Substitutions in an antibody Fv against a ribonuclease P protein

The starting design is an antibody Fv modelled against the ribonuclease P protein component of a Flavobacteriaceae bacterium, where it sits across helices and a neighbouring strand.

Starting design: VH: EVQLQESGPSLVKPSQTLSLTCSVTGDSITGRVSSWIRKFPGNKLEYMGYIFGARYTYYHPSLKSRISITRDTSKNQHYLQLSSVTTEDTATYYCANSSLEYWGEGTLVTVSA VL: DIVLTQSPATLSVTPGDSVSLSCRASQSLRKYLHWYQQKSHESPRLLIKYATESMSGIPSRFSGSGSGTDFTLSINSVETEDFGMYFCQQSDSEPFTFGGGTKLEIK

Target: MLTEKTTFMKPLKKNSKRVFILKKNSSFNKLFSTGKSFHSGDIVLKSFVNDNELNMIRFGFAVVKNPHFNAVKKNRIKRLLKEAVIKKIDFINESFSSGDYIIAFRGSPATDSEYIFKNVFSVLKKVVLSK

This is the structural model for those sequences.
Amino acid sequence: MLTEKTTFMKPLKKNSKRVFILKKNSSFNKLFSTGKSFHSGDIVLKSFVNDNELNMIRFGFAVVKNPHFNAVKKNRIKRLLKEAVIKKIDFINESFSSGDYIIAFRGSPATDSEYIFKNVFSVLKKVVLSK
Amino acid sequence: EVQLQESGPSLVKPSQTLSLTCSVTGDSITGRVSSWIRKFPGNKLEYMGYIFGARYTYYHPSLKSRISITRDTSKNQHYLQLSSVTTEDTATYYCANSSLEYWGEGTLVTVSA
Amino acid sequence: DIVLTQSPATLSVTPGDSVSLSCRASQSLRKYLHWYQQKSHESPRLLIKYATESMSGIPSRFSGSGSGTDFTLSINSVETEDFGMYFCQQSDSEPFTFGGGTKLEIK
Repeated sequence: MLTEKTTFMKPLKKNSKRVFILKKNSSFNKLFSTGKSFHSGDIVLKSFVNDNELNMIRFGFAVVKNPHFNAVKKNRIKRLLKEAVIKKIDFINESFSSGDYIIAFRGSPATDSEYIFKNVFSVLKKVVLSK
Repeated sequence: EVQLQESGPSLVKPSQTLSLTCSVTGDSITGRVSSWIRKFPGNKLEYMGYIFGARYTYYHPSLKSRISITRDTSKNQHYLQLSSVTTEDTATYYCANSSLEYWGEGTLVTVSA
Repeated sequence: DIVLTQSPATLSVTPGDSVSLSCRASQSLRKYLHWYQQKSHESPRLLIKYATESMSGIPSRFSGSGSGTDFTLSINSVETEDFGMYFCQQSDSEPFTFGGGTKLEIK
């Protein structure tokens, strides 16, 4: 099992120097099962803070397995989750501890973007307020 | 150990602006959320708002038009300003960290003519 | 706004008694409910965060339970130093709100 923070060097947003994409791998699945949990509506955020790592933040995005999803619907939800985090990237860059974070969606594939953005913003605030 | 201490006037006249300072020792306020809470006579607590960074604030909706929370990281201080005060703003004011684990000692502010 | 209703308003007990303090929320908080103690002339002290997580240095006789809308702070074998006010507070939804408090007093 290899967990290498530097192997995931794709910025979440163009020119970001601290916030990166967390690629789905075995570390991703372990983090999802063992990370600290934060909830808002149908959104769950899992976090693994690593105070001894380089100053890097990595975000991964998931949809909880559900028979009502197909690939198109799943990709739509993942895109909306990513867009929500990008909208708050300055907040995250300034406020989040270095480590790995996964945002997962447990709701209907028909969920609109306003609901997703609202609840992603809420869960991001819960992470910061828990510090 | 982290310590917070409020300072400012104990008496303010109606229509004036209440200004309080929270001085923090034992930890840097950079990268932390700082909160203001007040306790009214009769033991009612109200979460007034918070600041993170230079520009990320949250204010209680009932206070939104009158409240300002700011900070100075070089002094390791947060500031509360509440404008147009009335006697209903008489309370003990506390500063606290984001998890509300560390609280200042509190300062009683009386609004009276 | 989320209303937190604490009961009873006052609880009179003898040292050594075991007690439970109730906090009921007007909507689900999941785990985002916290308990504070405030003694006379002191600042609030965080006892329990996220419904069940005891803070470091808090005596083991204090414990929290519940989720959703019904939460309980339990004190097993009350000691004389435990008398004072107890508040619950929610951090699920802004505006964050406090309960009205329960006064724990000597019988």

Numbering is sequential along each chain, and residues without a heavy-chain or light-chain label belong to the target. Every structure, gain, loss and neutral effect described here is a computational estimate, not a measurement.

Both antibody chains surround Leu129 in the target's C-terminal helix. The heavy chain also reaches Phe91, Glu94, Ser95 and the terminal Lys131. Light-chain Asp92 and light-chain Glu94 form salt bridges with Lys126 and Lys125, respectively, while CDR-L1 hydrogen-bonds to the backbone of Ser37, His39 and Gly41. Each mutant is made from and compared with the reference, the best design so far.

Problem: Light-chain Ser93, in CDR-L3, has no steady contact with the target. What does Ser93Lys do?

Solution: It is predicted to improve binding, and the mutant becomes the reference. The lysine finds no steady partner either, so the contacts do not explain the gain.

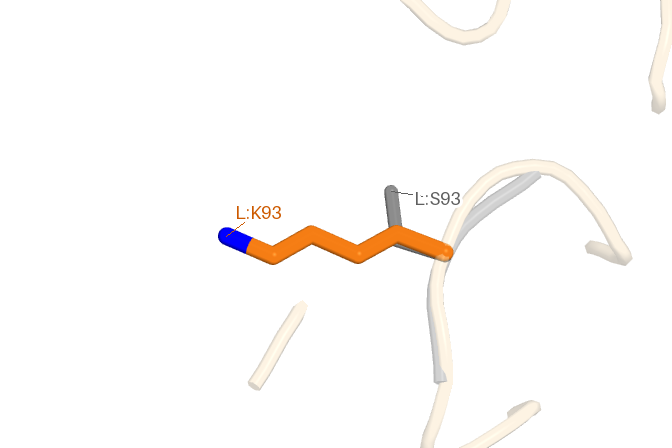
Light-chain Ser93Lys, with the old side chain gray and the new one orange; target residues, blue in close-ups, are too distant to appear here. Each close-up shows one of several predicted models, with close polar atoms joined by dashes; a bond that most other predictions lack is treated as absent in the text.

Problem: Heavy-chain Tyr50, in CDR-H2, rests against Leu129. How does Tyr50Phe fare?

Solution: The mutant ranks lower and is set aside. The ring still meets Leu129. Heavy-chain Ser99 gains a hydrogen bond to the Leu129 backbone, but heavy-chain Ser98 loses its contacts with Leu129 and Lys131. The missing hydroxyl may help position the loops around the target's end.

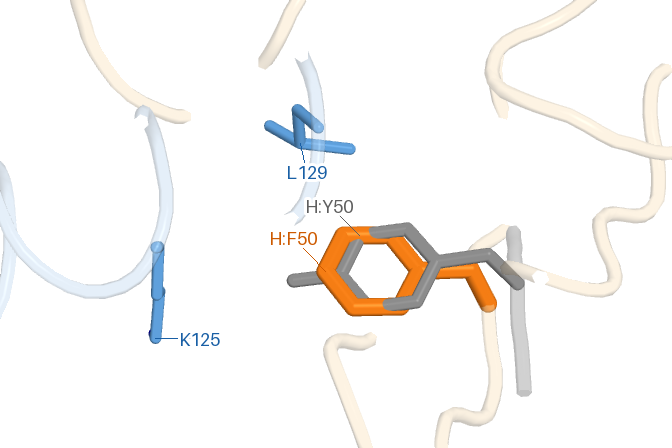
Heavy-chain Tyr50Phe beside target Lys125 and Leu129.

Problem: Heavy-chain Phe52, in CDR-H2, touches Phe91, Glu94, Ser95 and Val128. What follows from Phe52Met?

Solution: Binding is predicted to improve greatly, and this becomes the reference. Methionine lies against Phe91, Lys125 and Leu129. Heavy-chain Tyr56 gains contact with Phe121, and the backbones of heavy-chain Ala54 and heavy-chain Ser99 bond to Glu94 and Leu129, respectively, although heavy-chain Arg55 loses its salt bridge to Glu94. A flexible hydrophobic side chain probably fits between the helices better than a rigid ring.

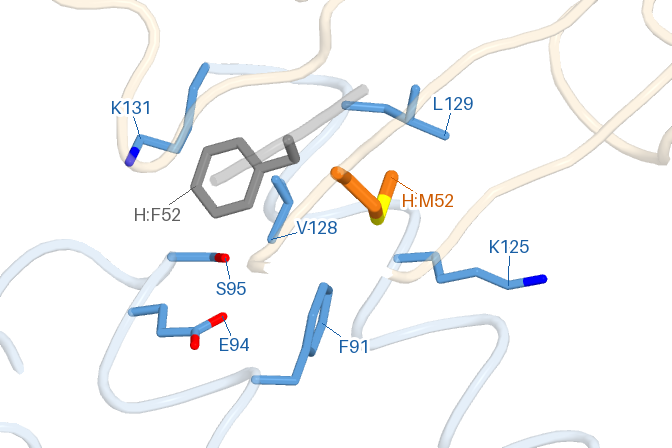
Heavy-chain Phe52Met among target Phe91, Glu94, Ser95, Lys125, Val128 and Leu129.

Problem: Heavy-chain Gly31, in CDR-H1, hydrogen-bonds to Lys131 through its backbone. What is the effect of Gly31Arg?

Solution: It is predicted to be harmless, without benefit, so the reference stands. Arginine keeps that bond and touches Ser95, but approaches the similarly charged Arg18, and heavy-chain Ser99 loses its backbone bond to Leu129. These effects may cancel.

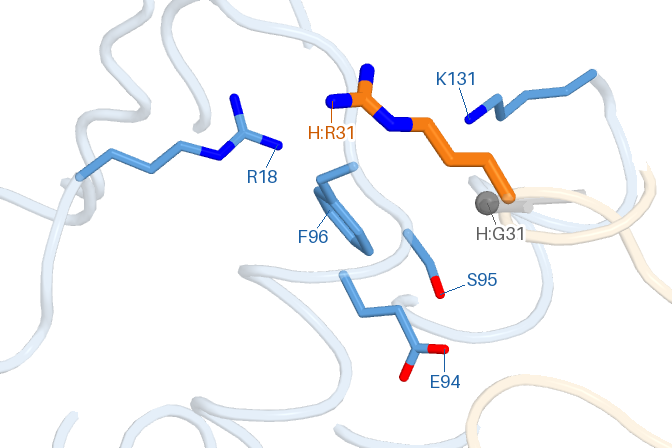
Heavy-chain Gly31Arg with target Arg18, Ser95 and Lys131.

Problem: Heavy-chain Ser99, in CDR-H3, shares a backbone-to-backbone hydrogen bond with Leu129. Where does Ser99Asp rank?

Solution: It ranks about level with the reference and is not kept. Aspartate packs against Leu129 in place of the bond, apparently an even trade.

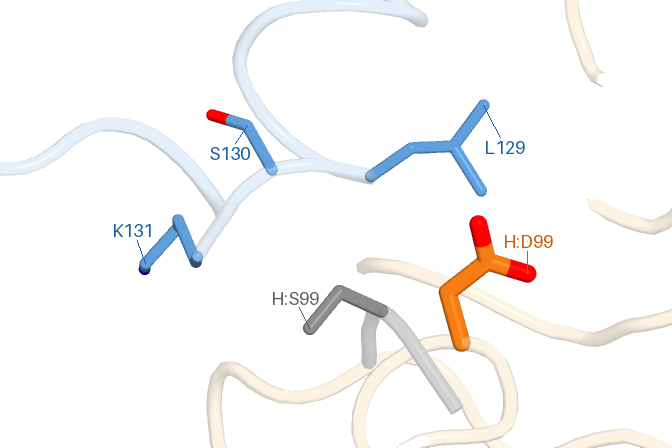
Heavy-chain Ser99Asp near target Leu129, Ser130 and Lys131.

Problem: Light-chain Tyr32, in CDR-L1, hydrogen-bonds to both the backbone and side chain of His39 and leans on Lys126. What happens with Tyr32Phe?

Solution: The substitution is predicted to be harmful, and tyrosine stays. Phenylalanine touches Phe38 instead of the former partners. Neighbouring CDR-L1 bonds to Ser37 and Gly41 disappear, as does the bond from heavy-chain Ala54 to Glu94. The hydroxyl probably anchors CDR-L1 along the target's strand.

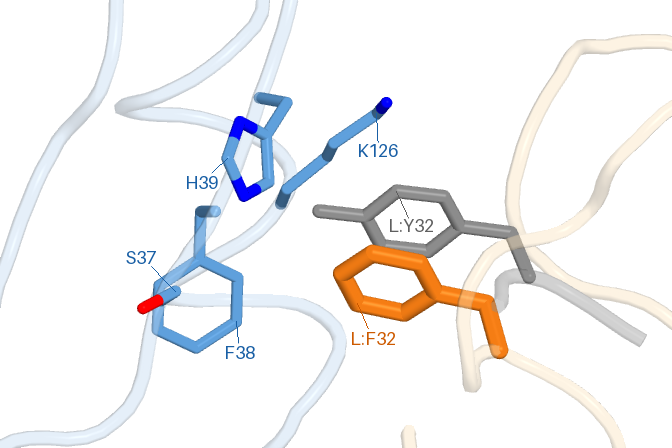
Light-chain Tyr32Phe with target Ser37, Phe38, His39 and Lys126.

Problem: Heavy-chain Gly53, in CDR-H2, only grazes Phe91, Glu94 and Ser95. What does Gly53Ala do?

Solution: Predicted binding is essentially unchanged, and glycine is retained. The added methyl group meets Glu94, so there seems to be room for it but little to gain against a charged residue.

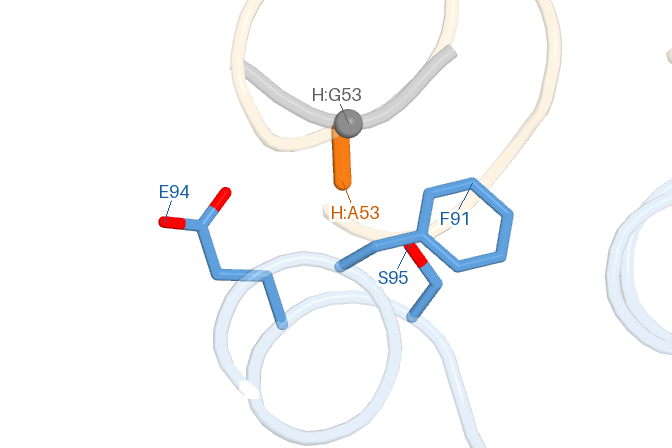
Heavy-chain Gly53Ala beside target Phe91, Glu94 and Ser95.

Problem: Heavy-chain Ser98, in CDR-H3, hydrogen-bonds to the backbone of Lys131. How does Ser98Arg compare?

Solution: This mutant is more likely to bind, by the model, and becomes the reference. Arginine merely brushes Lys131. Heavy-chain Ser99 now bonds to the Leu129 backbone through its side chain instead of its backbone, and light-chain Tyr32 loses its bond to the His39 side chain. These shifts offer no clear explanation for the gain.

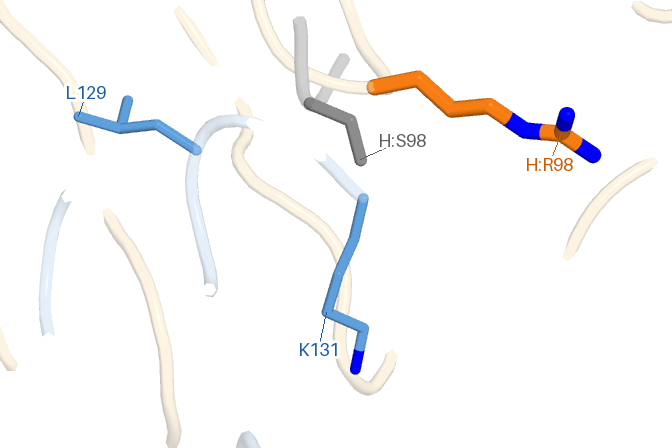
Heavy-chain Ser98Arg near target Leu129 and Lys131.

Problem: Heavy-chain Gly31 still offers only its backbone bond to Lys131. What comes of Gly31Leu?

Solution: The ranking is about the same, and the reference holds. Leucine preserves the bond and reaches Ser95, while heavy-chain Ala54 settles against Glu94. Hydrophobic contact with this polar patch is probably worth little.

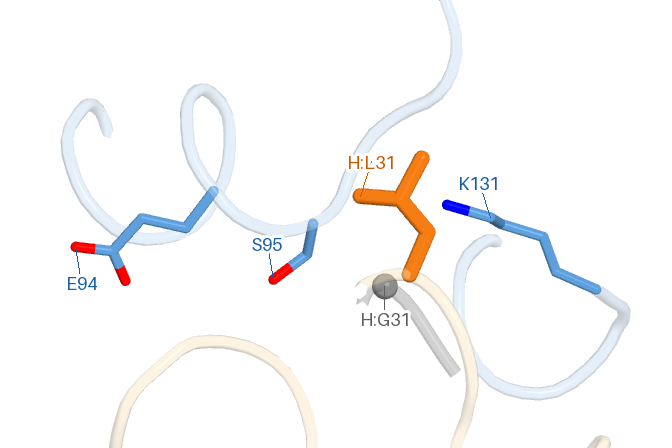
Heavy-chain Gly31Leu with target Glu94, Ser95 and Lys131.

Problem: Heavy-chain Tyr50 now makes only glancing contact with Lys125 and Leu129. What is the effect of Tyr50Trp?

Solution: It is predicted to impair binding severely and is dropped. Tryptophan presses against Leu129, while heavy-chain Met52 loses that contact. Heavy-chain Tyr56 leaves Phe121 and Lys125 and bonds to the Phe91 backbone. The larger ring seems to displace its neighbours from their packing.

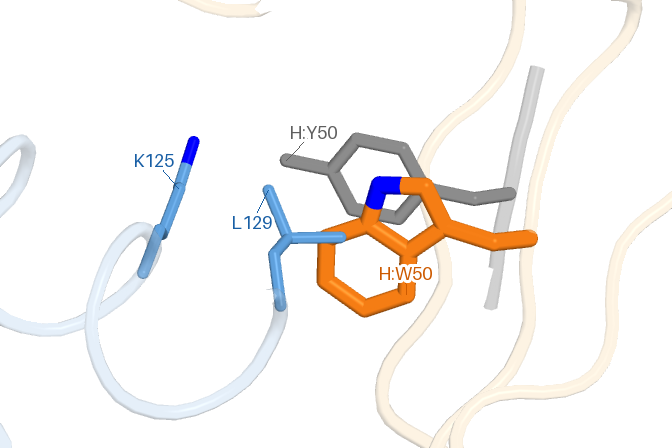
Heavy-chain Tyr50Trp beside target Lys125 and Leu129.

Problem: Light-chain Arg30, in CDR-L1, lies against His39, bonds to the Gly41 backbone and sits near the positive Arg106. How does Arg30Tyr fare?

Solution: The model finds it about as likely to bind, so arginine remains. Tyrosine both packs against His39 and hydrogen-bonds to it. That bond and relief from charge repulsion may offset losing the link to Gly41.

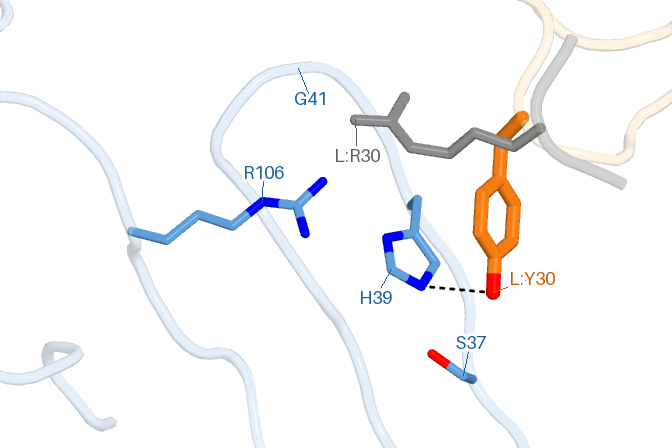
Light-chain Arg30Tyr among target Ser37, His39, Gly41 and Arg106.

Problem: Heavy-chain Tyr56, in CDR-H2, contacts Phe91, Phe121 and Lys125. Where does Tyr56Ser rank?

Solution: It ranks lower and is discarded. Serine reaches only Phe91, and is probably too small and polar to cover the two aromatic rings and the hydrocarbon stretch of the lysine.

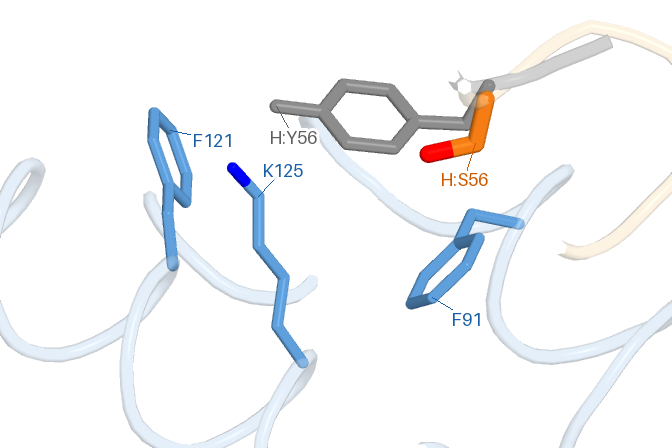
Heavy-chain Tyr56Ser with target Phe91, Phe121 and Lys125.

Problem: What happens when heavy-chain Gly31, with its backbone bond to Lys131, takes the substitution Gly31Ala?

Solution: The effect is predicted to be neutral, and the reference is unchanged. Alanine keeps the bond and adds no contact, as suits an interaction that needs no side chain.

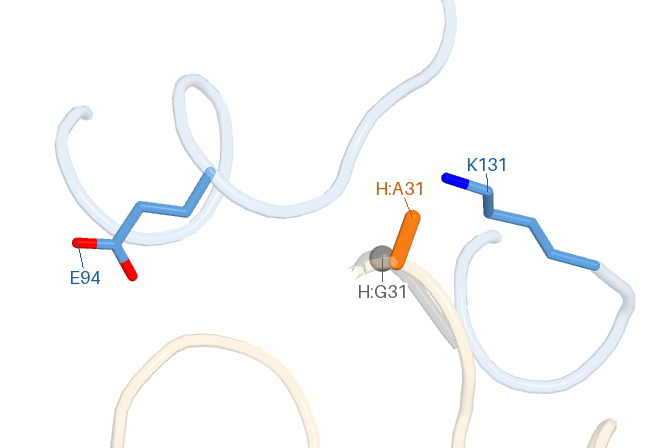
Heavy-chain Gly31Ala near target Glu94 and Lys131.

Problem: Heavy-chain Tyr50 lightly touches Lys125 and Leu129. What does Tyr50Ile do?

Solution: The mutant is less likely to bind, by the model, and is not kept. Isoleucine has no lasting target contact. Since phenylalanine and tryptophan also rank lower, tyrosine's shape and hydroxyl may together support the surrounding loops, though its sparse direct contacts cannot establish this.

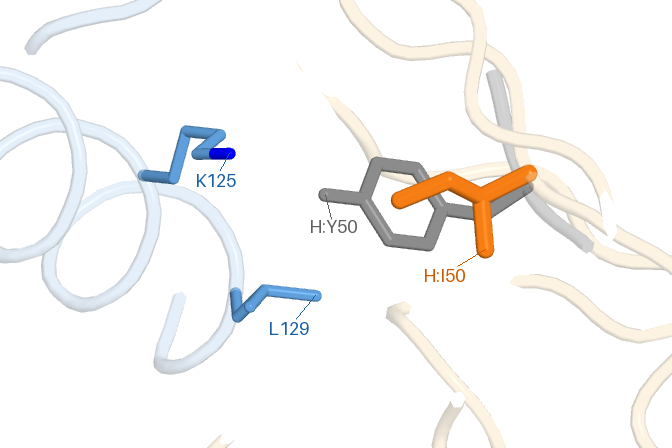
Heavy-chain Tyr50Ile beside target Lys125 and Leu129.

Problem: Heavy-chain Ser99 currently uses its hydroxyl to bond to the Leu129 backbone. What follows from Ser99Val?

Solution: It is predicted to impair binding, so serine stays. Valine touches Leu129 and Ser130, but its side chain cannot hydrogen-bond. Aspartate is tolerated in an earlier reference without such a bond, so the cost may also reflect valine's branched, nonpolar character or the changed setting.

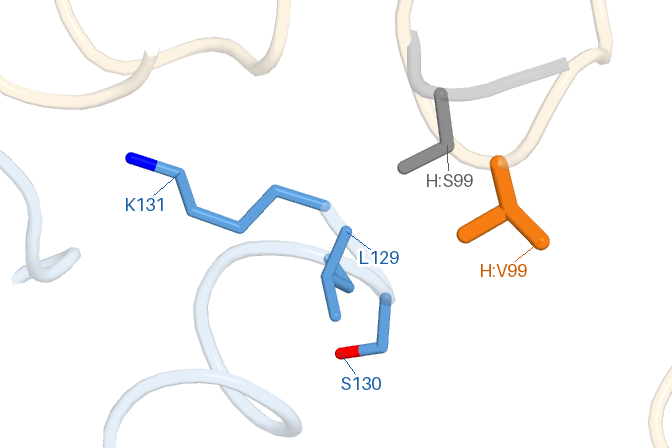
Heavy-chain Ser99Val with target Leu129, Ser130 and Lys131.

Problem: Heavy-chain Gly31 remains bonded to Lys131 through its backbone. How does Gly31Trp compare?

Solution: It ranks alongside the reference and is not adopted. Tryptophan spreads over Glu94 and Ser95 with the bond intact. Every residue tried here keeps that bond, which likely explains the tolerance.

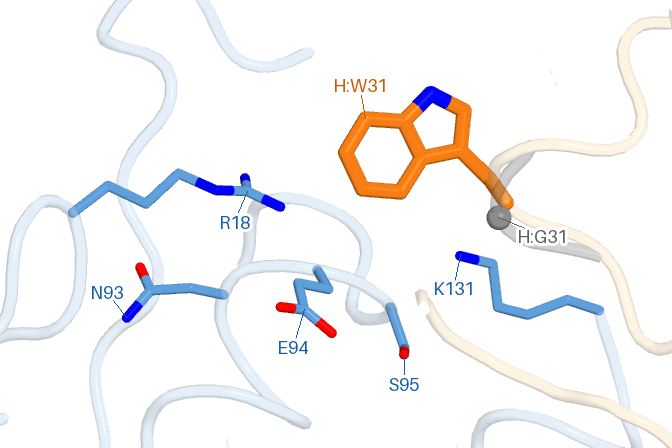
Heavy-chain Gly31Trp among target Arg18, Asn93, Glu94, Ser95 and Lys131.

The best design overall carries light-chain Ser93Lys, heavy-chain Phe52Met and heavy-chain Ser98Arg. It ranks far higher than the start, and its interface is predicted with confidence.

Final design: VH: EVQLQESGPSLVKPSQTLSLTCSVTGDSITGRVSSWIRKFPGNKLEYMGYIMGARYTYYHPSLKSRISITRDTSKNQHYLQLSSVTTEDTATYYCANRSLEYWGEGTLVTVSA VL: DIVLTQSPATLSVTPGDSVSLSCRASQSLRKYLHWYQQKSHESPRLLIKYATESMSGIPSRFSGSGSGTDFTLSINSVETEDFGMYFCQQSDKEPFTFGGGTKLEIK

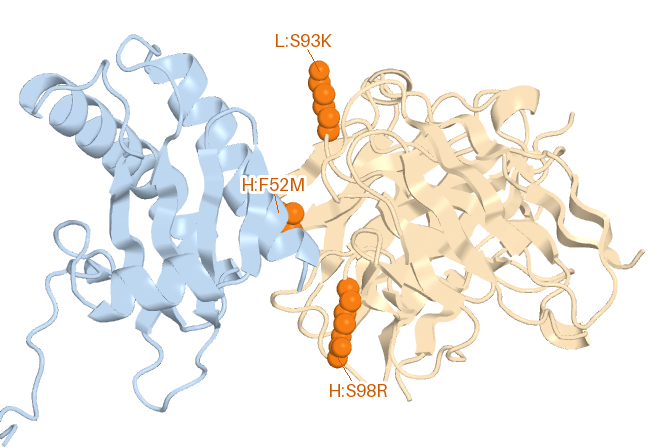
The final complex, with the target pale blue, the binder pale orange and side chains that differ from the start as orange spheres.

Against this target, the predictions favor hydrophobic cover over Phe91, Phe121, Val128 and Leu129. Flexible methionine at heavy-chain 52 brings the largest predicted gain, and a broad aromatic ring suits heavy-chain 56. Heavy-chain Val33 and light-chain Phe96 also enclose Leu129, while light-chain Asp92 and light-chain Glu94 pair with the nearby lysines, though these positions are untested.

Around that patch, the predictions favor tyrosine at light-chain 32 to bond with the His39 backbone, a small polar residue at heavy-chain 99, and tyrosine at heavy-chain 50. Lysine at light-chain 93 and arginine at heavy-chain 98 are predicted to be helpful for unclear reasons. Heavy-chain 31 accepts small and large side chains alike, heavy-chain 53 accepts alanine, and light-chain 30 accepts tyrosine, all without predicted benefit. The changes to avoid, by the model, are removing the hydroxyl at light-chain 32, shrinking heavy-chain 56 to serine, placing valine at heavy-chain 99, and replacing heavy-chain Tyr50, especially with tryptophan.